# Editing a nanobody against ribosomal protein bS6

The target was bacterial small ribosomal subunit protein bS6: MRKYEGMIIIDPKLEEEKIKEKIEDVKKIIEKKGKIEKIDEWGKRQLAYPIKKREEGYYLVIEFEADGSVIQDLRKHMDIGTDYLRYMFIRR

The starting nanobody, numbered sequentially along its chain, was: QVQLQESGGGLVQPGGSLRLSCAASGSINWFNTMGWYRQTPGNQRELVATIEFEGDTDYADSLKGRFTISRENAENTVYLQMNSLKPEDTAIYYCKYMTPTKESGYLEYWGQGTQVTVSS

Backbone model:
Amino acid sequence: MRKYEGMIIIDPKLEEEKIKEKIEDVKKIIEKKGKIEKIDEWGKRQLAYPIKKREEGYYLVIEFEADGSVIQDLRKHMDIGTDYLRYMFIRR
Amino acid sequence: QVQLQESGGGLVQPGGSLRLSCAASGSINWFNTMGWYRQTPGNQRELVATIEFEGDTDYADSLKGRFTISRENAENTVYLQMNSLKPEDTAIYYCKYMTPTKESGYLEYWGQGTQVTVSS
Repeated sequence: MRKYEGMIIIDPKLEEEKIKEKIEDVKKIIEKKGKIEKIDEWGKRQLAYPIKKREEGYYLVIEFEADGSVIQDLRKHMDIGTDYLRYMFIRR
Repeated sequence: QVQLQESGGGLVQPGGSLRLSCAASGSINWFNTMGWYRQTPGNQRELVATIEFEGDTDYADSLKGRFTISRENAENTVYLQMNSLKPEDTAIYYCKYMTPTKESGYLEYWGQGTQVTVSS
């Protein structure tokens, strides 16, 4: 298992309840094969440039331990639809 | 907090090439965006190119195909390869570093600029 840090940007026009649901989806995927160390919801903030015609995004920063298969599972989930605007991960 | 060191500017003949470099140091957040802007006298700075930490790029439409942005994350350095240079590319080229913050918006840092002059 490796340590990861992720930044995930969720569509800010989703209802608050739906945003919470998208965060829970991410947590569930990680917890199947890994362990969450920290979740920090930054909330809405302006994007440096538009993503999918959005000028803002709902930012989530997450630290976790997992094997690399979890990263692929996360990408597969977040690439479906348009609810996740962007995501980035770095191995520590 | 973040310092930007630009290099690689200079005088070049039309049709020539230059490679600009910008090294970032200090309190670097890994989820940053770096880029190049340019400015001529009497005009606003205009976007040249940006590159995200994971390598996604964006270019000003008029510069596609001649300029290439790249980055080396281990050294927090961004590059701009400028080919087929024209006199209208003469400008001061500025490096920019941007990172989102928890408290609000973005933090932006600018380099001092490096002069590129394309003249016969």

All structures and outcomes described here came from computation, and none was measured experimentally.

## CDR1, CDR2 and the start of CDR3

The first variant was Phe31→Ile + Glu103→Arg. Binder Phe31, in CDR1, lay against target Met7, Trp42 and Met88, while Glu103, in CDR3, only grazed target Arg45. The model judged the variant less likely to bind than the starting design. It could not be placed reliably on the target, so neither edit could be singled out.

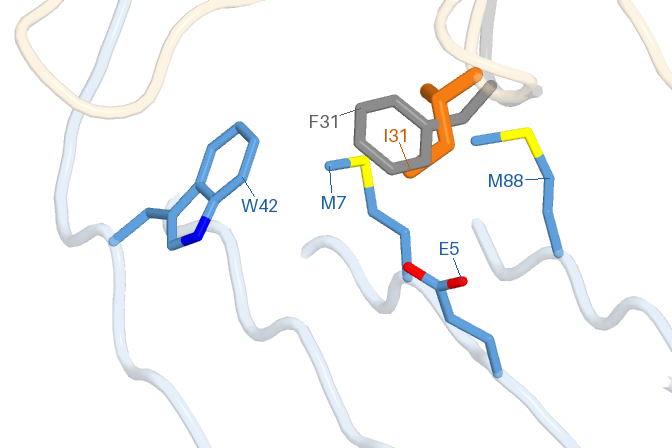
Phe31→Ile, with the old side chain in gray, the new one in orange, and target Glu5, Met7, Trp42 and Met88 in blue. The close-ups each come from a single predicted structure, whose polar contacts are dashed; the text follows the consensus of the predictions, so the two can differ.

Met98→Trp changed a CDR3 residue that touched only target Ala48. This variant was more likely to bind, by the model, and became the parent, the design on which further edits were made. The tryptophan spanned target Gln46, Leu47 and Ala48, and binder Thr33 replaced Tyr106 against that alanine. The broad indole ring probably covered this stretch better than a slender methionine.

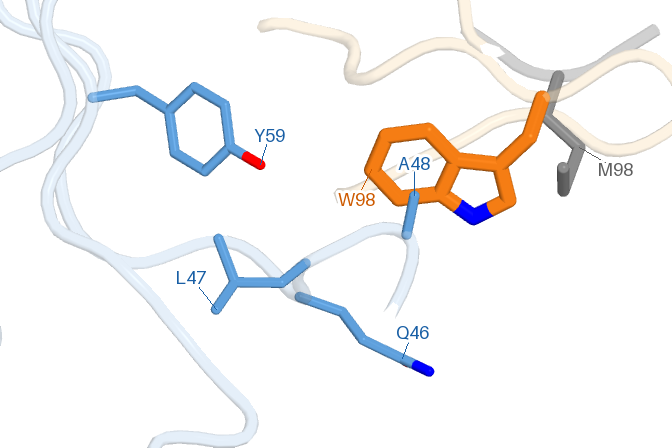
Met98→Trp beside target Gln46, Leu47, Ala48 and Tyr59.

Trp98→Asp + Pro100→Gly replaced that tryptophan together with a proline resting on target Met7, Trp42 and Tyr59. Predicted binding became far less likely. No trustworthy pose emerged, though removing two nonpolar rings and loosening the loop could each have contributed.

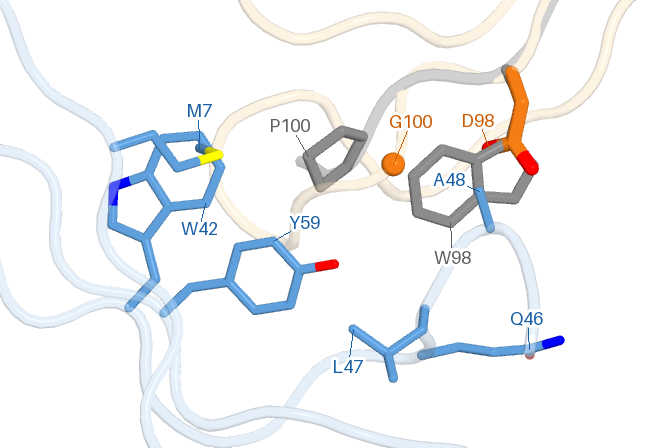
Trp98→Asp + Pro100→Gly laid onto the parent's pose, with target Met7, Trp42, Gln46, Leu47, Ala48 and Tyr59.

Phe53→Ile + Pro100→Gln altered the same proline and a CDR2 ring that met target Met88 and Ile90. The model found this pair less likely to bind than the parent. Binder Ile53 lost target Ile90, Gln100 lost target Met7, and Trp98 slipped off target Gln46 and Leu47. Packing thinned in both loops, so either edit may have mattered.

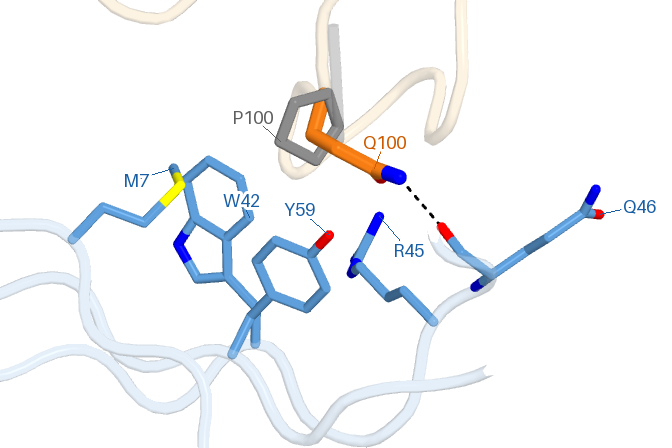
Pro100→Gln near target Met7, Trp42 and Tyr59.

Trp30→Asp replaced a CDR1 residue that hydrogen-bonded to target Glu5 and lay across Glu5, Gly6, Met88, Phe89 and Ile90. Binding was less likely in the model. The aspartate kept target Ile90 and formed a salt bridge with Arg92, while binder Phe31 left target Trp42 for the vacated patch. The new charge pair apparently could not repay the lost aromatic coverage.

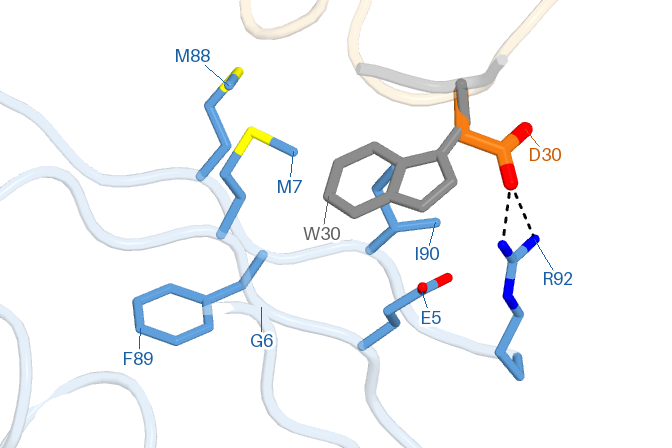
Trp30→Asp with target Glu5, Met88, Phe89, Ile90 and Arg92.

## Around the target's Asp40 to Tyr49 segment

In Phe53→Gln + Gly105→Asn, the old phenylalanine contacted target Met88 and Ile90, and the CDR3 glycine brushed target Arg45. The variant was about as likely to bind as the parent, by the model, and was not kept. Binder Gln53 found no lasting partner, whereas Asn105 leaned on target Gln46 and hydrogen-bonded to its backbone. A loss and a gain may have cancelled.

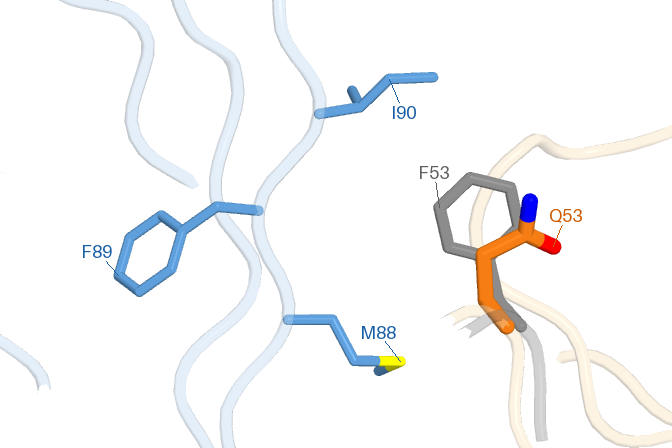
Phe53→Gln beside target Met88, Phe89 and Ile90.

Gly105→Phe changed only that glycine at the edge of target Arg45. The model rated it far less likely to bind. The ring made no stable target contact, although binder Ser104 gained a hydrogen bond to target Arg45. These contacts did not explain the drop; perhaps the loop's shape could not accommodate phenylalanine.

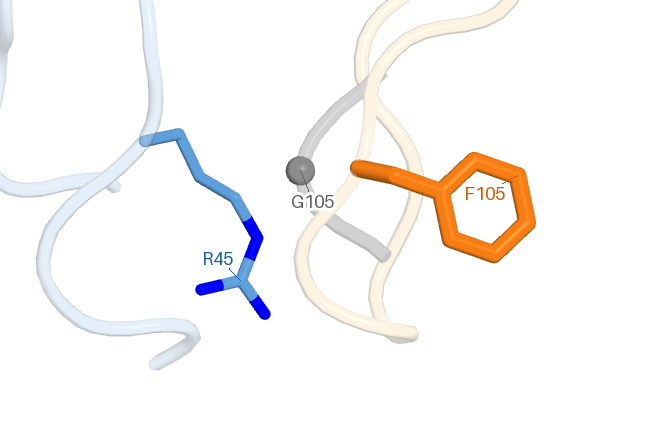
Gly105→Phe with target Arg45.

Trp98→Phe put a smaller aromatic ring where tryptophan had covered target Gln46, Leu47 and Ala48. This made binding less likely, according to the model. Phenylalanine held the latter two residues but missed Gln46, suggesting that the ring's reach mattered beyond its aromatic character.

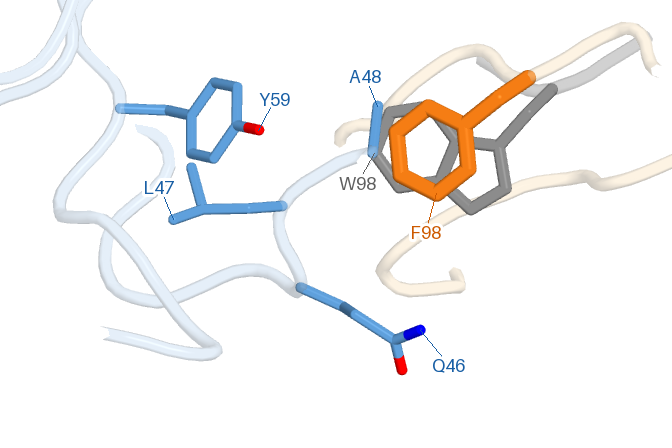
Trp98→Phe next to target Gln46, Leu47, Ala48 and Tyr59.

Thr33→Lys lengthened a CDR1 side chain that sat against target Ala48 and Tyr49. The variant was predicted to be much less likely to bind. Lysine retained only Tyr49. Binder Trp98 also lost target Gln46, and binder Glu54 lost its bonds to target Arg75 and Phe89. A long, charged residue here probably disturbed the seating of both other loops.

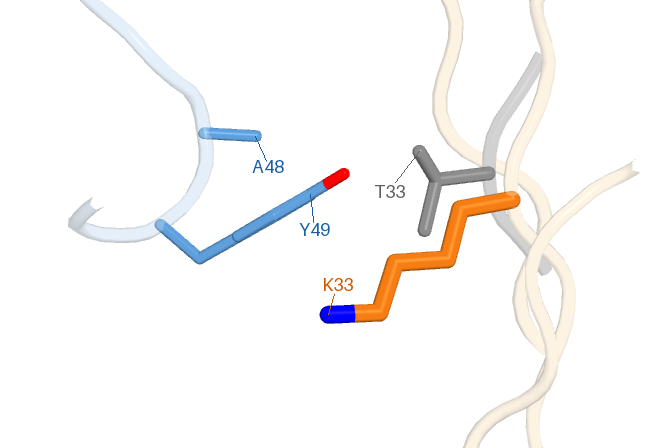
Thr33→Lys beside target Ala48 and Tyr49.

Lys102→Arg exchanged a CDR3 residue that lay on target Asp40 and Trp42, formed a salt bridge with Asp40, and hydrogen-bonded through its backbone to target Arg45. The modelled likelihood of binding was essentially unchanged, and the parent stayed. Arginine reproduced all these interactions, so either long, positive side chain seemed to serve.

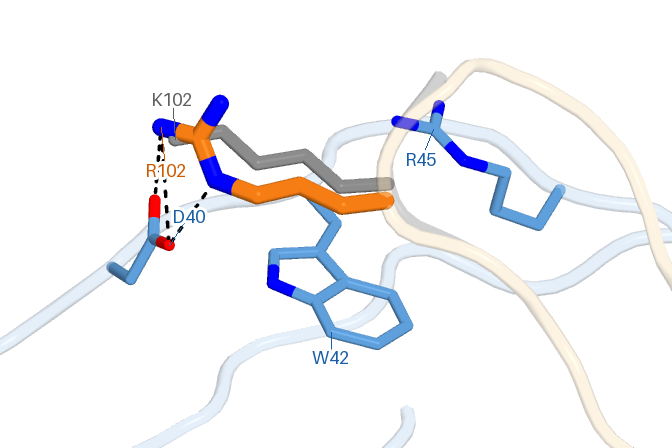
Lys102→Arg with target Asp40, Trp42 and Arg45.

## The face of the target's sheet

Pro100→Met changed, on its own, the proline seated on target Met7, Trp42 and Tyr59. By the model, it was far less likely to bind. Methionine traded target Met7 for Arg45, and binder Trp98 lost target Gln46 and Leu47, as it had in the Gln100 variant. Proline's ring restricts the backbone, so it plausibly both filled this site and held the nearby tryptophan in place.

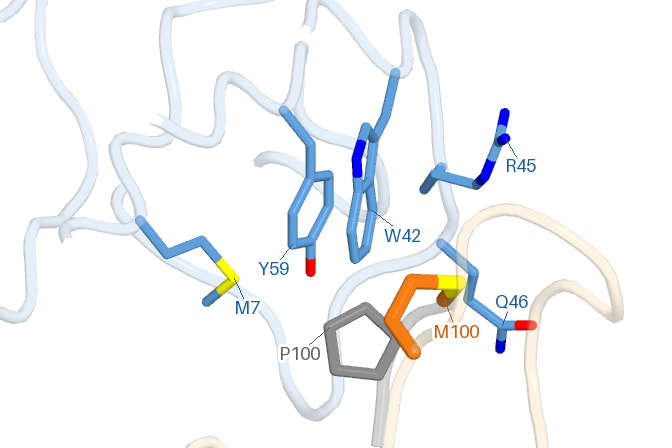
Pro100→Met among target Met7, Trp42, Arg45 and Tyr59.

Trp30→Leu substituted a smaller nonpolar residue for the ring spanning target Glu5, Gly6 and Met88 through Ile90. Binding became far less likely in the model. Leucine reached only Ile90, binder Phe31 again abandoned target Trp42, and binder Glu54 lost target Arg75. Taken with the aspartate result, this suggested that the site needed tryptophan's breadth, its hydrogen bond, or both.

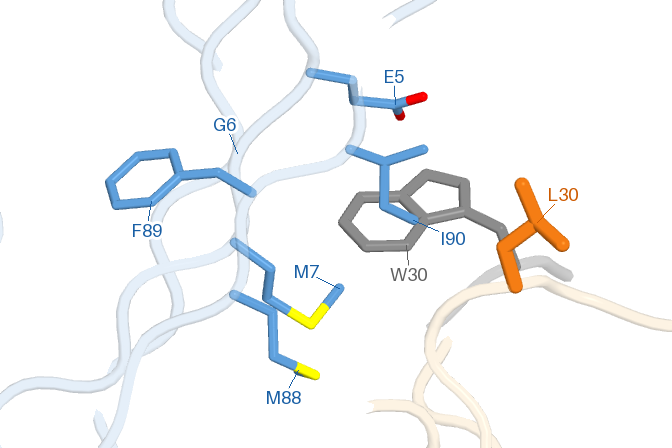
Trp30→Leu with target Glu5, Gly6, Met88, Phe89 and Ile90.

## The later part of CDR3 and the other loops

Gly105→Asp placed an acid where glycine had skimmed target Arg45. The model saw it as about equally likely to bind, and the parent was retained. Aspartate touched target Arg45 and Gln46 and hydrogen-bonded to the Gln46 backbone, yet these additions brought no clear benefit. Aspartate and asparagine adopt glycine-like backbone angles more readily than phenylalanine, which might explain the pattern at this position.

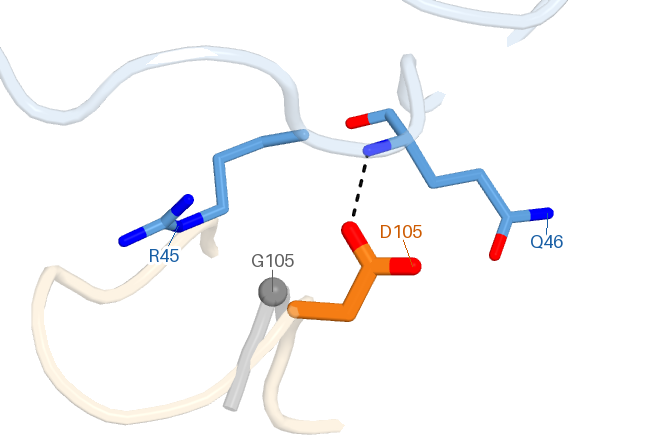
Gly105→Asp beside target Arg45 and Gln46.

Glu54→Met + Lys102→Tyr replaced two charged residues. The CDR2 glutamate paired with target Arg75, touched Met88 and hydrogen-bonded to the Phe89 backbone, while the lysine paired with target Asp40 and contacted Trp42 and Arg45. The computed outcome was a design far less likely to bind. Methionine kept only target Met88, and tyrosine kept target Trp42 and Arg45. Losing both salt bridges, along with some neighboring packing, was a plausible cause, but each edit's share was unknown.

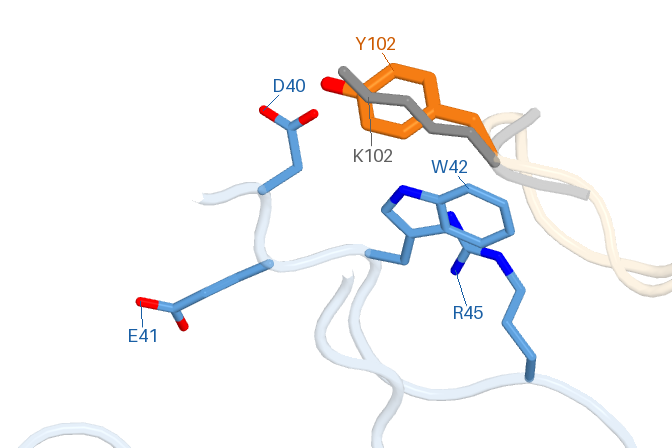
Lys102→Tyr near target Asp40, Glu41, Trp42 and Arg45.

Tyr106→Pro altered a CDR3 residue that, in this parent, rested on target Gln46. The model found the variant more likely to bind, and it became the parent. Proline touched the same residue, so the contacts offered no explanation. A stiffer loop was one possibility.

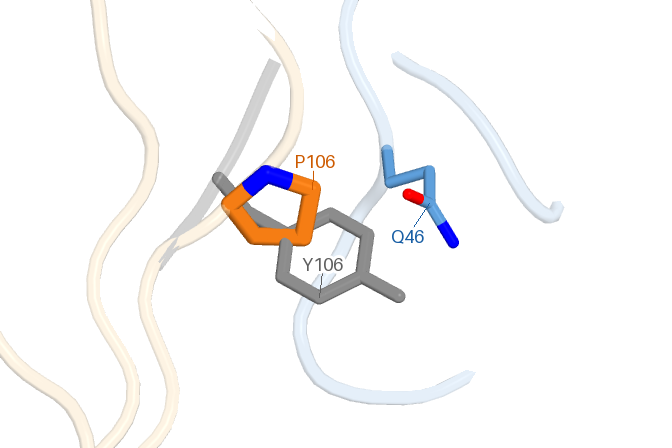
Tyr106→Pro with target Gln46.

Phe31→Tyr + Ser104→Gly added a hydroxyl to the ring on target Met7, Trp42 and Met88, and trimmed a serine that scarcely reached target Arg45. Binding was more likely by the model, and both edits passed into the parent. Binder Tyr31 kept target Met7 and Trp42 but not Met88, Gly104 remained peripheral, and Trp30 gained target Met7. CDR1 may have settled more snugly, though neither edit was tested alone.

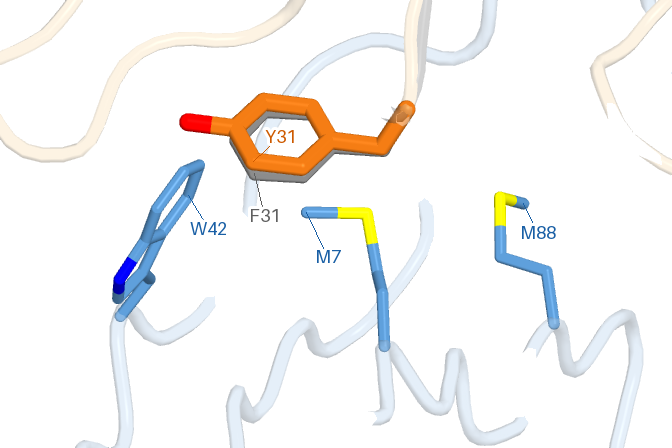
Phe31→Tyr beside target Met7, Trp42 and Met88.

Glu52→Met + Phe53→Tyr changed adjacent CDR2 residues. The glutamate lay against target Tyr49 and formed a salt bridge with Arg86, and the phenylalanine met target Met88 and Ile90. This variant was less likely to bind, the model indicated. Methionine touched target Tyr49, Arg86 and Met88 without the charge pairing, tyrosine kept only target Ile90, and binder Glu54 lost its bridge to target Arg75. Poorer charge matching may have contributed, but the edits were not separated.

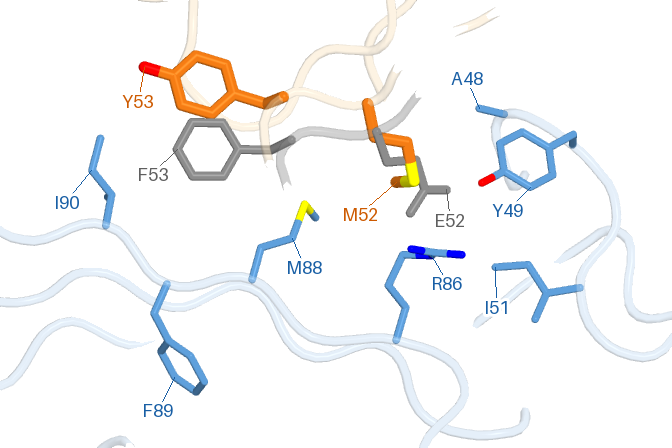
Glu52→Met + Phe53→Tyr with target Tyr49, Arg86, Met88 and Ile90.

## The whole interface

The best design carried Phe31→Tyr + Met98→Trp + Ser104→Gly + Tyr106→Pro. By the model, it was far more likely to bind than the start, and its interface was confidently predicted.

Its sequence was: QVQLQESGGGLVQPGGSLRLSCAASGSINWYNTMGWYRQTPGNQRELVATIEFEGDTDYADSLKGRFTISRENAENTVYLQMNSLKPEDTAIYYCKYWTPTKEGGPLEYWGQGTQVTVSS

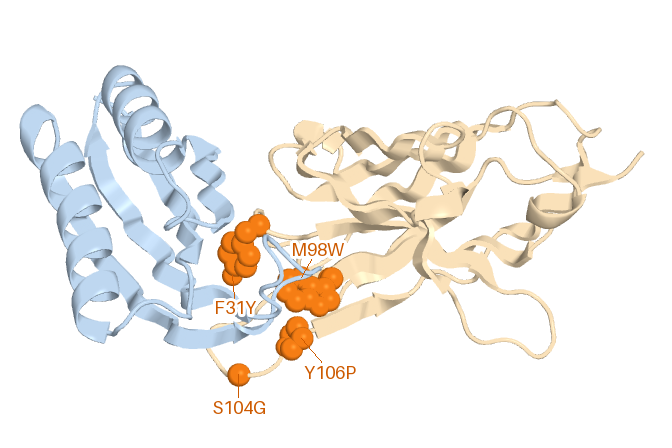
The final complex, with the target in pale blue, the binder in pale orange, and side chains that differ from the start as orange spheres.

The predictions favored a core of rings: binder Trp30 across the target strands bearing Glu5 and Met88, Trp98 along target Gln46 to Ala48, and compact Pro100 on target Met7, Trp42 and Tyr59. They also favored proline at binder position 106, and tyrosine at 31 together with glycine at 104.

Around that core, the favored designs kept complementary charges, with binder Glu52 and Glu54 facing target Arg86 and Arg75, and lysine or arginine at 102 facing target Asp40. Evidence that these charges were needed came only from paired edits. The predictions argued against shrinking either tryptophan, replacing Pro100, or placing lysine at 33 or phenylalanine at 105, two binder positions where smaller residues fared better.